Researcher: The target is a helix-hairpin-helix domain-containing protein from Leuconostoc.

Target sequence: MPSHVSNHAADQKQVDQKQGNRAEHTETKVLIDIKGAVKQPGVYDVSQQPRLQAAVAKAGGLTDQAEILTINLAQKLTDGQMVYIPTKGEHLSEQAPSASQAQKDKVNLNTATVAELQTLEGIGEKKAEQIIAYREANGGFKQISDLKAVSGIGEKRFETLKDSLTV

Starting binder: SYYYVMRLRELLKPALDYIEEDYLESGDEKLMEAHVKVAETMVNIFIKQYLPNDPELAREVREMFERMVREMKERVRRKAGQ

Computed backbone of the complex, before any changes:
């Protein structure tokens, strides 16, 4: 019955020697685990250029959902590092040392949605839309006090809001 | 989105500086182009996310990026001639 040659011998001979042919100088190995808003998350060897740029390139590039204003492509990487690329609108959780009052949800005038703007005291749907219209018309806010240029938001309203705002 | 465009430029500068540095060391033009492509993708995503209704500014942002890449390649040419 078992006179049939096992598949194991043939498979073993074919599998064993593909990887040993790269005789390169790899004195510094940098393997990194990249996750989040990249097309192909995974573990990549970036030893030749240990910068986030190389890891993102090996991962097939950023997705359309990436929060690109938080990405430092020049970031140096070290072996074993895990790198997370956040999605737009996602809150980064590394704020734990500032875990004072869970006030990690300041509203960013330059990225906030209408819904996020409406969480501000005294800001309804109409005012939130006016804030976004100002943002689009003027290329964003340079500082939080620029909010006072929006119709219906004066000094008194701004002072109420300023501790809940960022740019 | 003038403010956002300045923020994007500040992120792109060091990325292109390291592309330049890597190319001066390696001479690997294909690697340089792959990394420029990553930066270009970043610009394209920025335009979709921050300038969906402003094609004139989107054009200016693309021209800014193209200028930055051109200037980097010019610096590479000068330094390689040193």
């Amino acid at each position: 019955m078992p006179s049939h040659v096992s598949n194991h011998a043939a498979d073993q001979k074919q599998v064993d020697q593909k990887q040993g042919n790269r005789a390169e100088h790899t004195e510094t190995k940098v393997l990194i685990d990249i996750k989040g808003a990249v097309k192909q998350p995974g573990v990549y060897d970036v030893s030749q250029q240990p910068r986030l740029q190389a890891a993102v390139a090996k991962a097939g590039g950023l997705t359309d959902q990436a929060e690109i204003l938080t990405i430092n492509l020049a970031q140096k990487l070290t072996d074993g590092q895990m790198v997370y690329i956040p999605t737009k609108g996602e809150h980064l959780s590394e704020q734990a040392p500032s875990a004072s009052q869970a006030q990690k949800d300041k509203v960013n005038l330059n990225t906030a949605t209408v819904a996020e703007l409406q969480t501000l005291e005294g800001i309804g749907e109409k005012k939130a839309e006016q804030i976004i219209a100002y943002r689009e018309a003027n290329g964003g806010f340079k500082q939080i006090s620029d909010l006072k240029a929006v119709s219906g938001i004066g000094e008194k309203r701004f002072e109420t809001l300023k501790d809940s705002l960022t740019v | 989105s003038y403010y956002y465009v300045m923020r994007l430029r500040e992120l792109l500068k060091p990325a292109l500086d390291y592309i330049e540095e890597d190319y001066l060391e390696s001479g690997d033009e294909k690697l340089m182009e792959a990394h420029v492509k990553v930066a270009e993708t970043m610009v394209n995503i920025f335009i979709k996310q921050y300038l969906p209704n402003d094609p004139e500014l989107a054009r200016e942002v693309r021209e800014m990026f193209e200028r930055m890449v051109r200037e980097m390649k010019e610096r590479v040419r000068r330094k390689a001639g040193q």

Modeller: All structures and binding changes here are computational predictions, not measurements.

Researcher: The first trial makes P14V and A15E in the binder's first helix. Pro14 grazes target Ala74, and Ala15 rests against target Leu73. What happens?

Modeller: Predicted affinity is far lower, so the starting design remains the current lead. Val14 still only grazes Ala74, while Glu15 meets target Gln53 and Leu73. Placing a carboxylate against a leucine probably costs hydration, though either mutation could contribute.

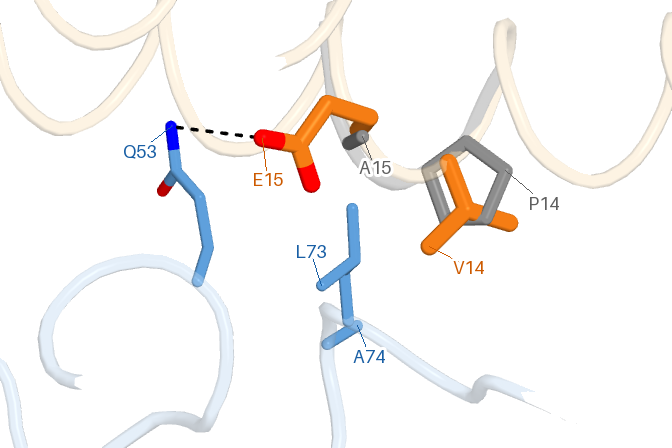
A15E and P14V beside target Gln53, Leu73 and Ala74, with old side chains gray, new ones orange and target residues blue. Dashes in these pictures mark polar contacts in a single prediction; the text counts only contacts that most of the models share.

Researcher: What about R7I with I45R? Arg7, in the first helix, touches target Leu69. Ile45, in the second, sits against target Leu62, Asp64 and Ile68.

Modeller: The variant scores far below the current lead and is dropped. It has no reliable placement on the target, so its contacts are unknown. A charged arginine plausibly suits the largely nonpolar site of Ile45 poorly.

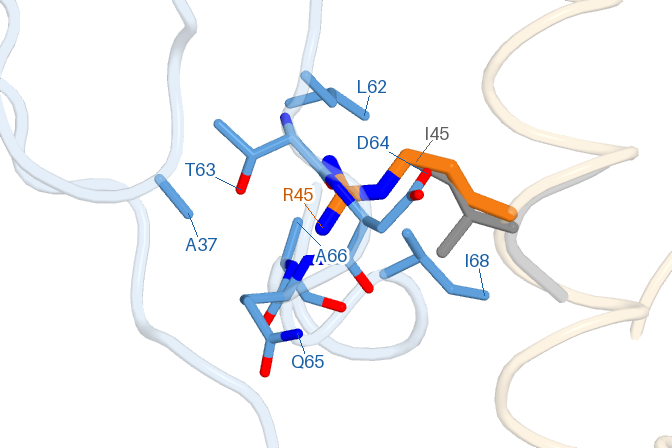
I45R, overlaid on the earlier design's pose, near target Leu62, Asp64 and Ile68.

Researcher: And S1L with M42L? Ser1, at the binder's tip, skims target Glu136, Gly139 and Gly140. Met42, in the second helix, nestles among target Ile68, Ile71 and Leu73.

Modeller: The pair is predicted to weaken binding greatly and is not kept. The binder shifts, Leu1 finds no stable partner, and Leu42 retains Ile68 and Leu73 but loses Ile71. Branched leucine may be unable to follow methionine's flexible reach.

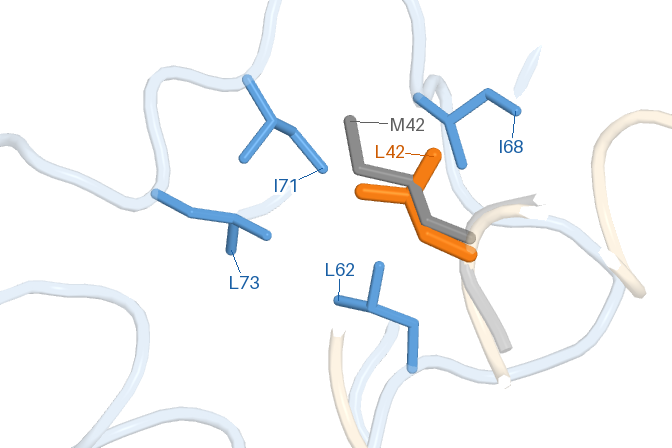
M42L among target Leu62, Ile68, Ile71 and Leu73.

Researcher: Next come D22R and Y50F. Binder Asp22 contacts target Gln49, while Tyr50, in the second helix, hydrogen-bonds to target Glu67 and leans on Leu69.

Modeller: This is a much poorer predicted binder, so the current lead stands. No dependable pose emerges to explain it. One mutation reverses a charge and the other removes a hydrogen-bonding hydroxyl, and either might matter.

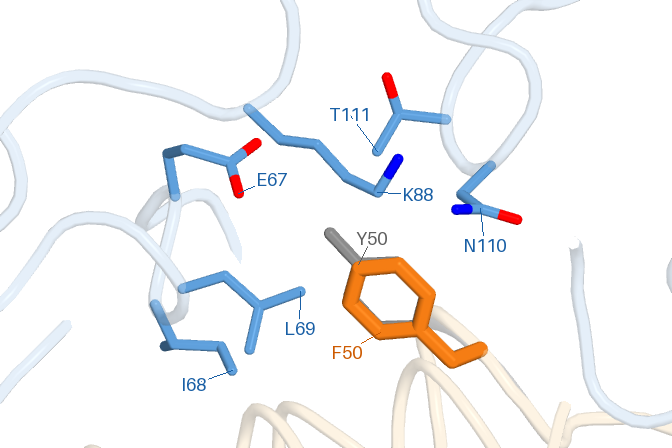
Y50F, overlaid on the earlier design's pose, near target Glu67 and Leu69.

Researcher: How do A39N and Y50K fare? Ala39, in the second helix, only brushes target Leu73, and Tyr50 has those same contacts with Glu67 and Leu69.

Modeller: They are predicted to strengthen binding greatly, and both enter the current lead. In a shifted pose, Asn39 and the backbone of binder Ala15 both hydrogen-bond to target Gln53, and binder Pro14 settles against target Ala74. Lys50 hardly reaches Glu67 or Leu69. Satisfying the Gln53 amide is a likely benefit, but the mutations' effects are not separated.

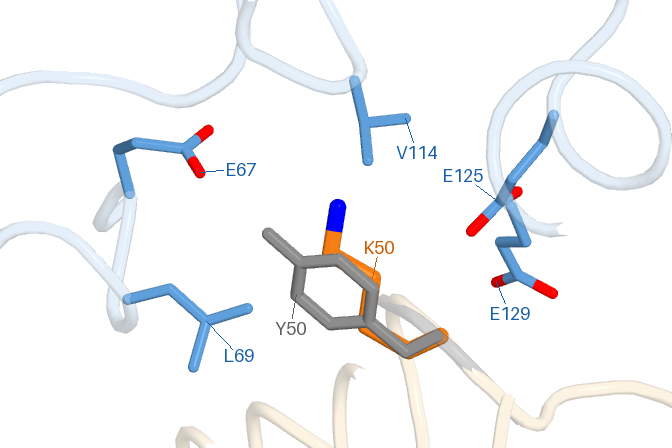
Y50K with target Glu67, Leu69, Glu125 and Glu129.

Researcher: On that background, what do K48L and K50Y do? Binder Lys48 forms a salt bridge with target Asp64, and Lys50 lightly touches target Glu67 and Leu69.

Modeller: The variant underperforms badly in silico, so both lysines stay. Its position on the target is uncertain. Leucine cannot form the salt bridge, which may be costly, but restoring tyrosine could also contribute.

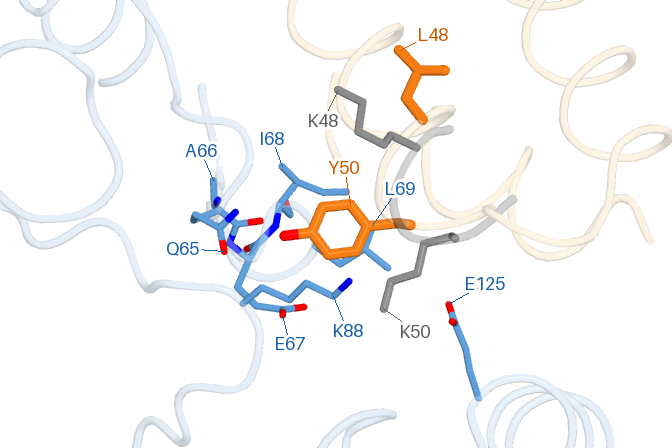
K50Y and K48L, overlaid on the earlier design's pose, near target Gln65, Glu67 and Leu69.

Researcher: Consider L11Y and F46W, one in each helix. Both old residues lie against target Leu69, and Phe46 also meets target Ile68.

Modeller: Predicted affinity is much lower, and neither is adopted. There is no trustworthy pose to inspect, but larger aromatic side chains may overcrowd this hydrophobic patch.

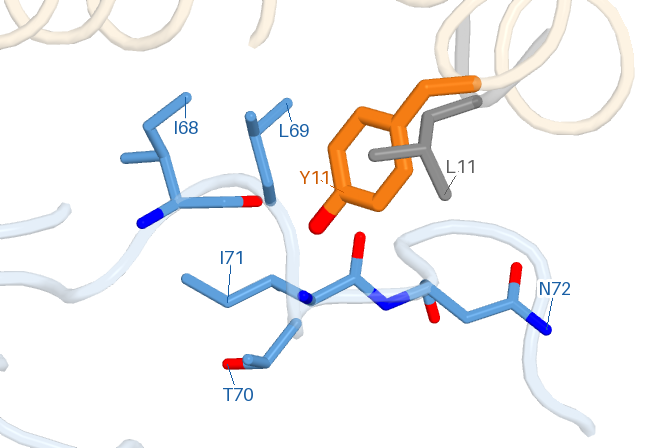
L11Y, overlaid on the earlier design's pose, near target Ile68, Leu69 and Thr70.

Researcher: What of Y18Q and H35T? Tyr18, in the first helix, lies against target Arg51 and Ala74, and its backbone hydrogen-bonds to target Gln49. His35, in the second, hydrogen-bonds to that glutamine and touches target Gln53 and Ala54.

Modeller: This variant scores above the current lead and replaces it. Gln18 hydrogen-bonds to Arg51, and Thr35 keeps the Gln53 and Ala54 contacts. The pose shifts, bringing binder Met42 against target Ile71 and easing Pro14 off Ala74. The smaller side chains may let the helices seat better, despite giving up those bonds to target Gln49.

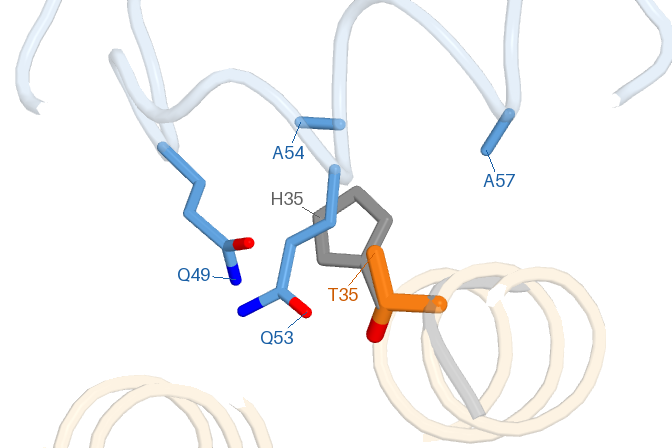
H35T beside target Gln49, Gln53 and Ala54.

Researcher: Now take P14Y and A15F. Binder Pro14 just grazes target Ala74, and the Ala15 backbone hydrogen-bonds to target Gln53.

Modeller: The result is a poorer predicted binder and is set aside. Tyr14 rests on Ala74, and Phe15 spreads over target Asn72, Leu73 and Ala74. However, the backbone bond disappears and binder Met42 loses target Ile71. The added surface apparently does not repay those losses.

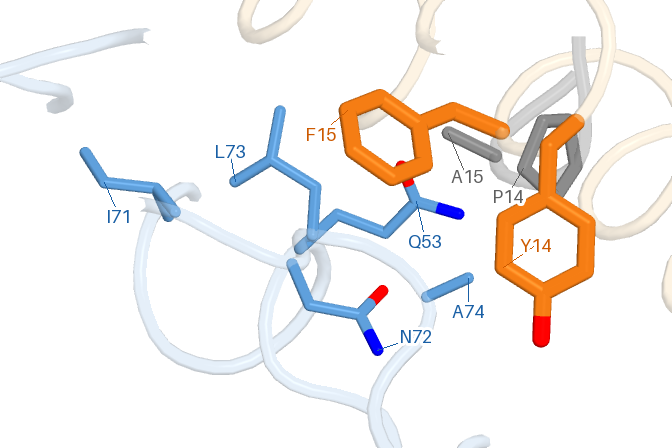
A15F and P14Y near target Gln53, Asn72, Leu73 and Ala74.

Researcher: And L31T with N53F? Leu31, in the second helix, touches target Gln49, while binder Asn53 sits in a loop without lasting target contact.

Modeller: Predicted affinity is about the same, and the current lead is retained. Thr31 still meets target Gln49 despite a shifted pose, and Phe53 finds no steady partner. That polar contact seems not to need a large hydrophobic residue.

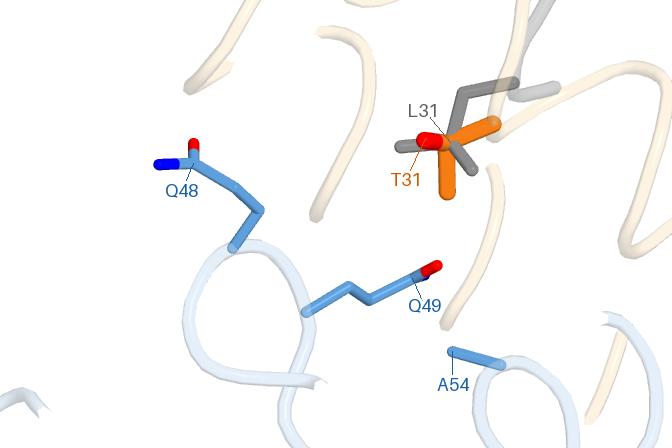
L31T beside target Gln48, Gln49 and Ala54.

Researcher: What follows from Y4M and P14K in the first helix? Tyr4 leans on target Leu69, and Pro14 skims target Ala74.

Modeller: The variant scores roughly level with the current lead, which stays. Met4 takes over the Leu69 contact, and Lys14 is as peripheral as the proline, suggesting that both positions are tolerant.

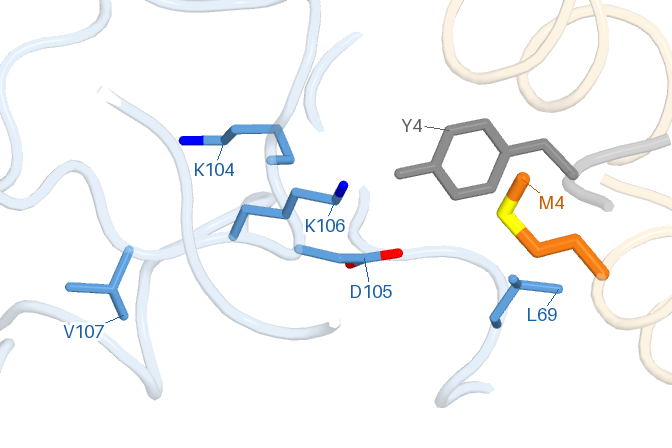
Y4M with target Leu69, Lys104 and Val107.

Researcher: Another trial pairs M42L with Q49R. Met42 contacts target Ile68, Ile71 and Leu73. The binder's own Gln49, in the second helix, hydrogen-bonds to the backbone of target Asp64 and Ala66 and touches Lys88.

Modeller: It underperforms in silico and is not kept. The pose shifts, Leu42 trades Ile71 for target Leu62, and binder Ile45 loses Leu62. Arg49 preserves the backbone bonds but brings positive charge near Lys88. Repulsion and altered packing are both plausible causes.

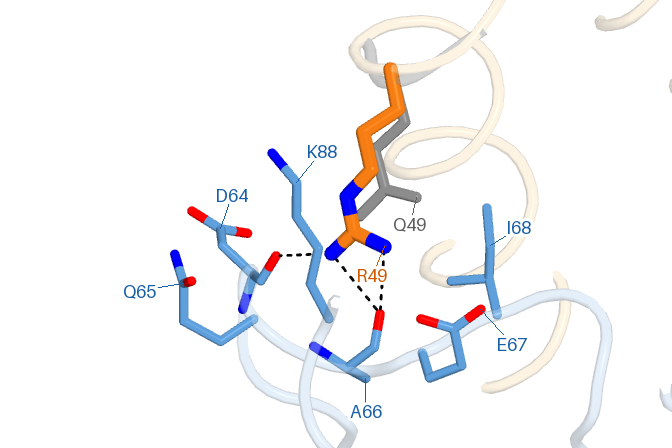
Q49R near target Asp64, Ala66 and Lys88.

Researcher: How about A15T and N53W? Binder Ala15 bonds through its backbone to target Gln53, and the binder's loop residue Asn53 has no stable partner.

Modeller: They are predicted to weaken binding sharply, so both are discarded. Thr15 keeps the bond and adds contact with target Leu73 and Ala74, but the binder moves, separating Thr35 from target Ala54 and Met42 from target Ile71. Threonine's branch may act as a wedge, although an effect of tryptophan cannot be excluded.

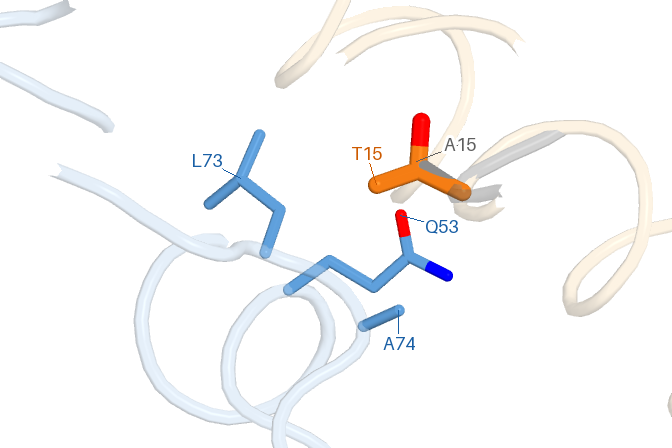
A15T beside target Gln53, Leu73 and Ala74.

Researcher: What do P14I and N39M give? Binder Pro14 brushes target Ala74, and Asn39 hydrogen-bonds to target Gln53.

Modeller: A far poorer predicted binder, leaving the current lead in place. Ile14 remains marginal, and Met39 scarcely reaches target Leu73. In the shifted pose, Gln53 loses its bonds to binder positions 39 and 15 and its contact with Ile19. Removing the asparagine amide probably unravels this network.

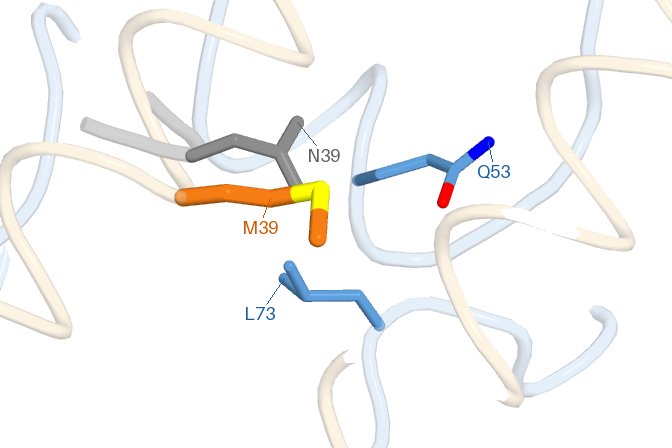
N39M beside target Gln53 and Leu73.

Researcher: And Y4A with Q18R? Binder Tyr4 rests on target Leu69, while Gln18 lies along target Arg51 and hydrogen-bonds to it.

Modeller: Predicted affinity is essentially unchanged, and neither is carried forward. Ala4 hardly touches Leu69. Arg18 contacts Arg51 and target Ala74, replacing the hydrogen bond with a meeting of like charges. Binder Asp22 gains a salt bridge to Arg51, which may compensate.

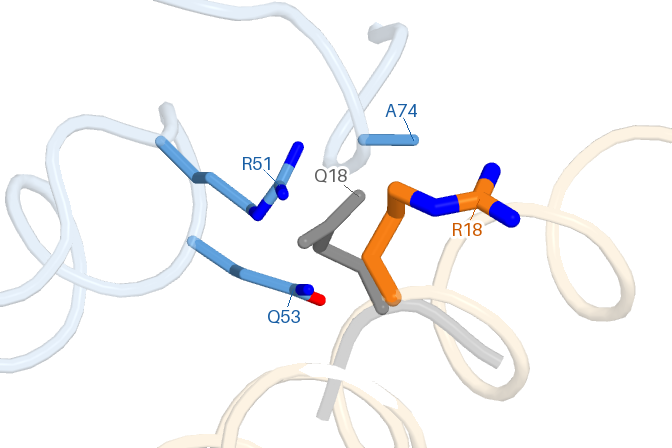
Q18R near target Arg51, Gln53 and Ala74.

Researcher: Which design ranks highest overall?

Modeller: The one carrying Y18Q, H35T, A39N and Y50K. It scores far above the start, and its interface is predicted with confidence.

Its sequence: SYYYVMRLRELLKPALDQIEEDYLESGDEKLMEATVKVNETMVNIFIKQKLPNDPELAREVREMFERMVREMKERVRRKAGQ

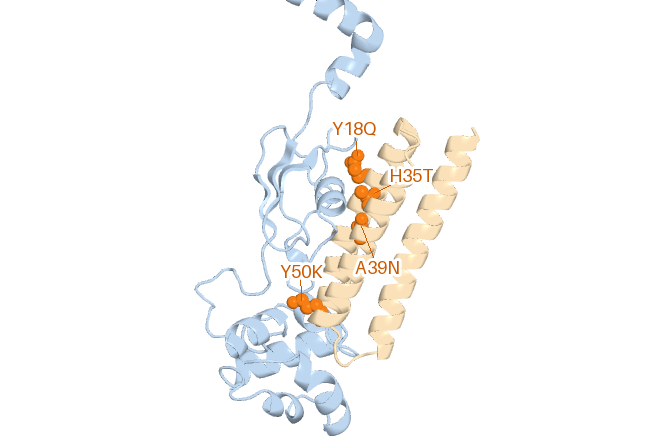
The final complex, with the target pale blue, the binder pale orange and side chains that differ from the start as orange spheres.

Researcher: What does this target want from a binder?

Modeller: The predictions favor a hydrophobic center, with binder Leu11, Val38, Met42, Ile45 and Phe46 covering target Val56, Leu62, Ile68, Leu69, Ile71 and Leu73. Beside it, they favor hydrogen-bond partners for target Gln53, supplied by Asn39 and the backbone of a small Ala15. Binder Lys48 pairs with target Asp64, and binder Gln49 bonds to that loop's backbone. Lys50 is favored together with Asn39, and compact Thr35 together with Gln18. Binder positions 4, 14, 18, 31 and 53 each accept some variation.

Because the mutations come in pairs, the cautions are inferences. The predictions disfavor anything larger than alanine at binder position 15, leucine at 42, loss of the amide at 39, added bulk at 11 and 46, and arginine at 45 or 49. Extra contact appears to help little when it pulls Met42 away from target Ile71 or leaves target Gln53 without its partners.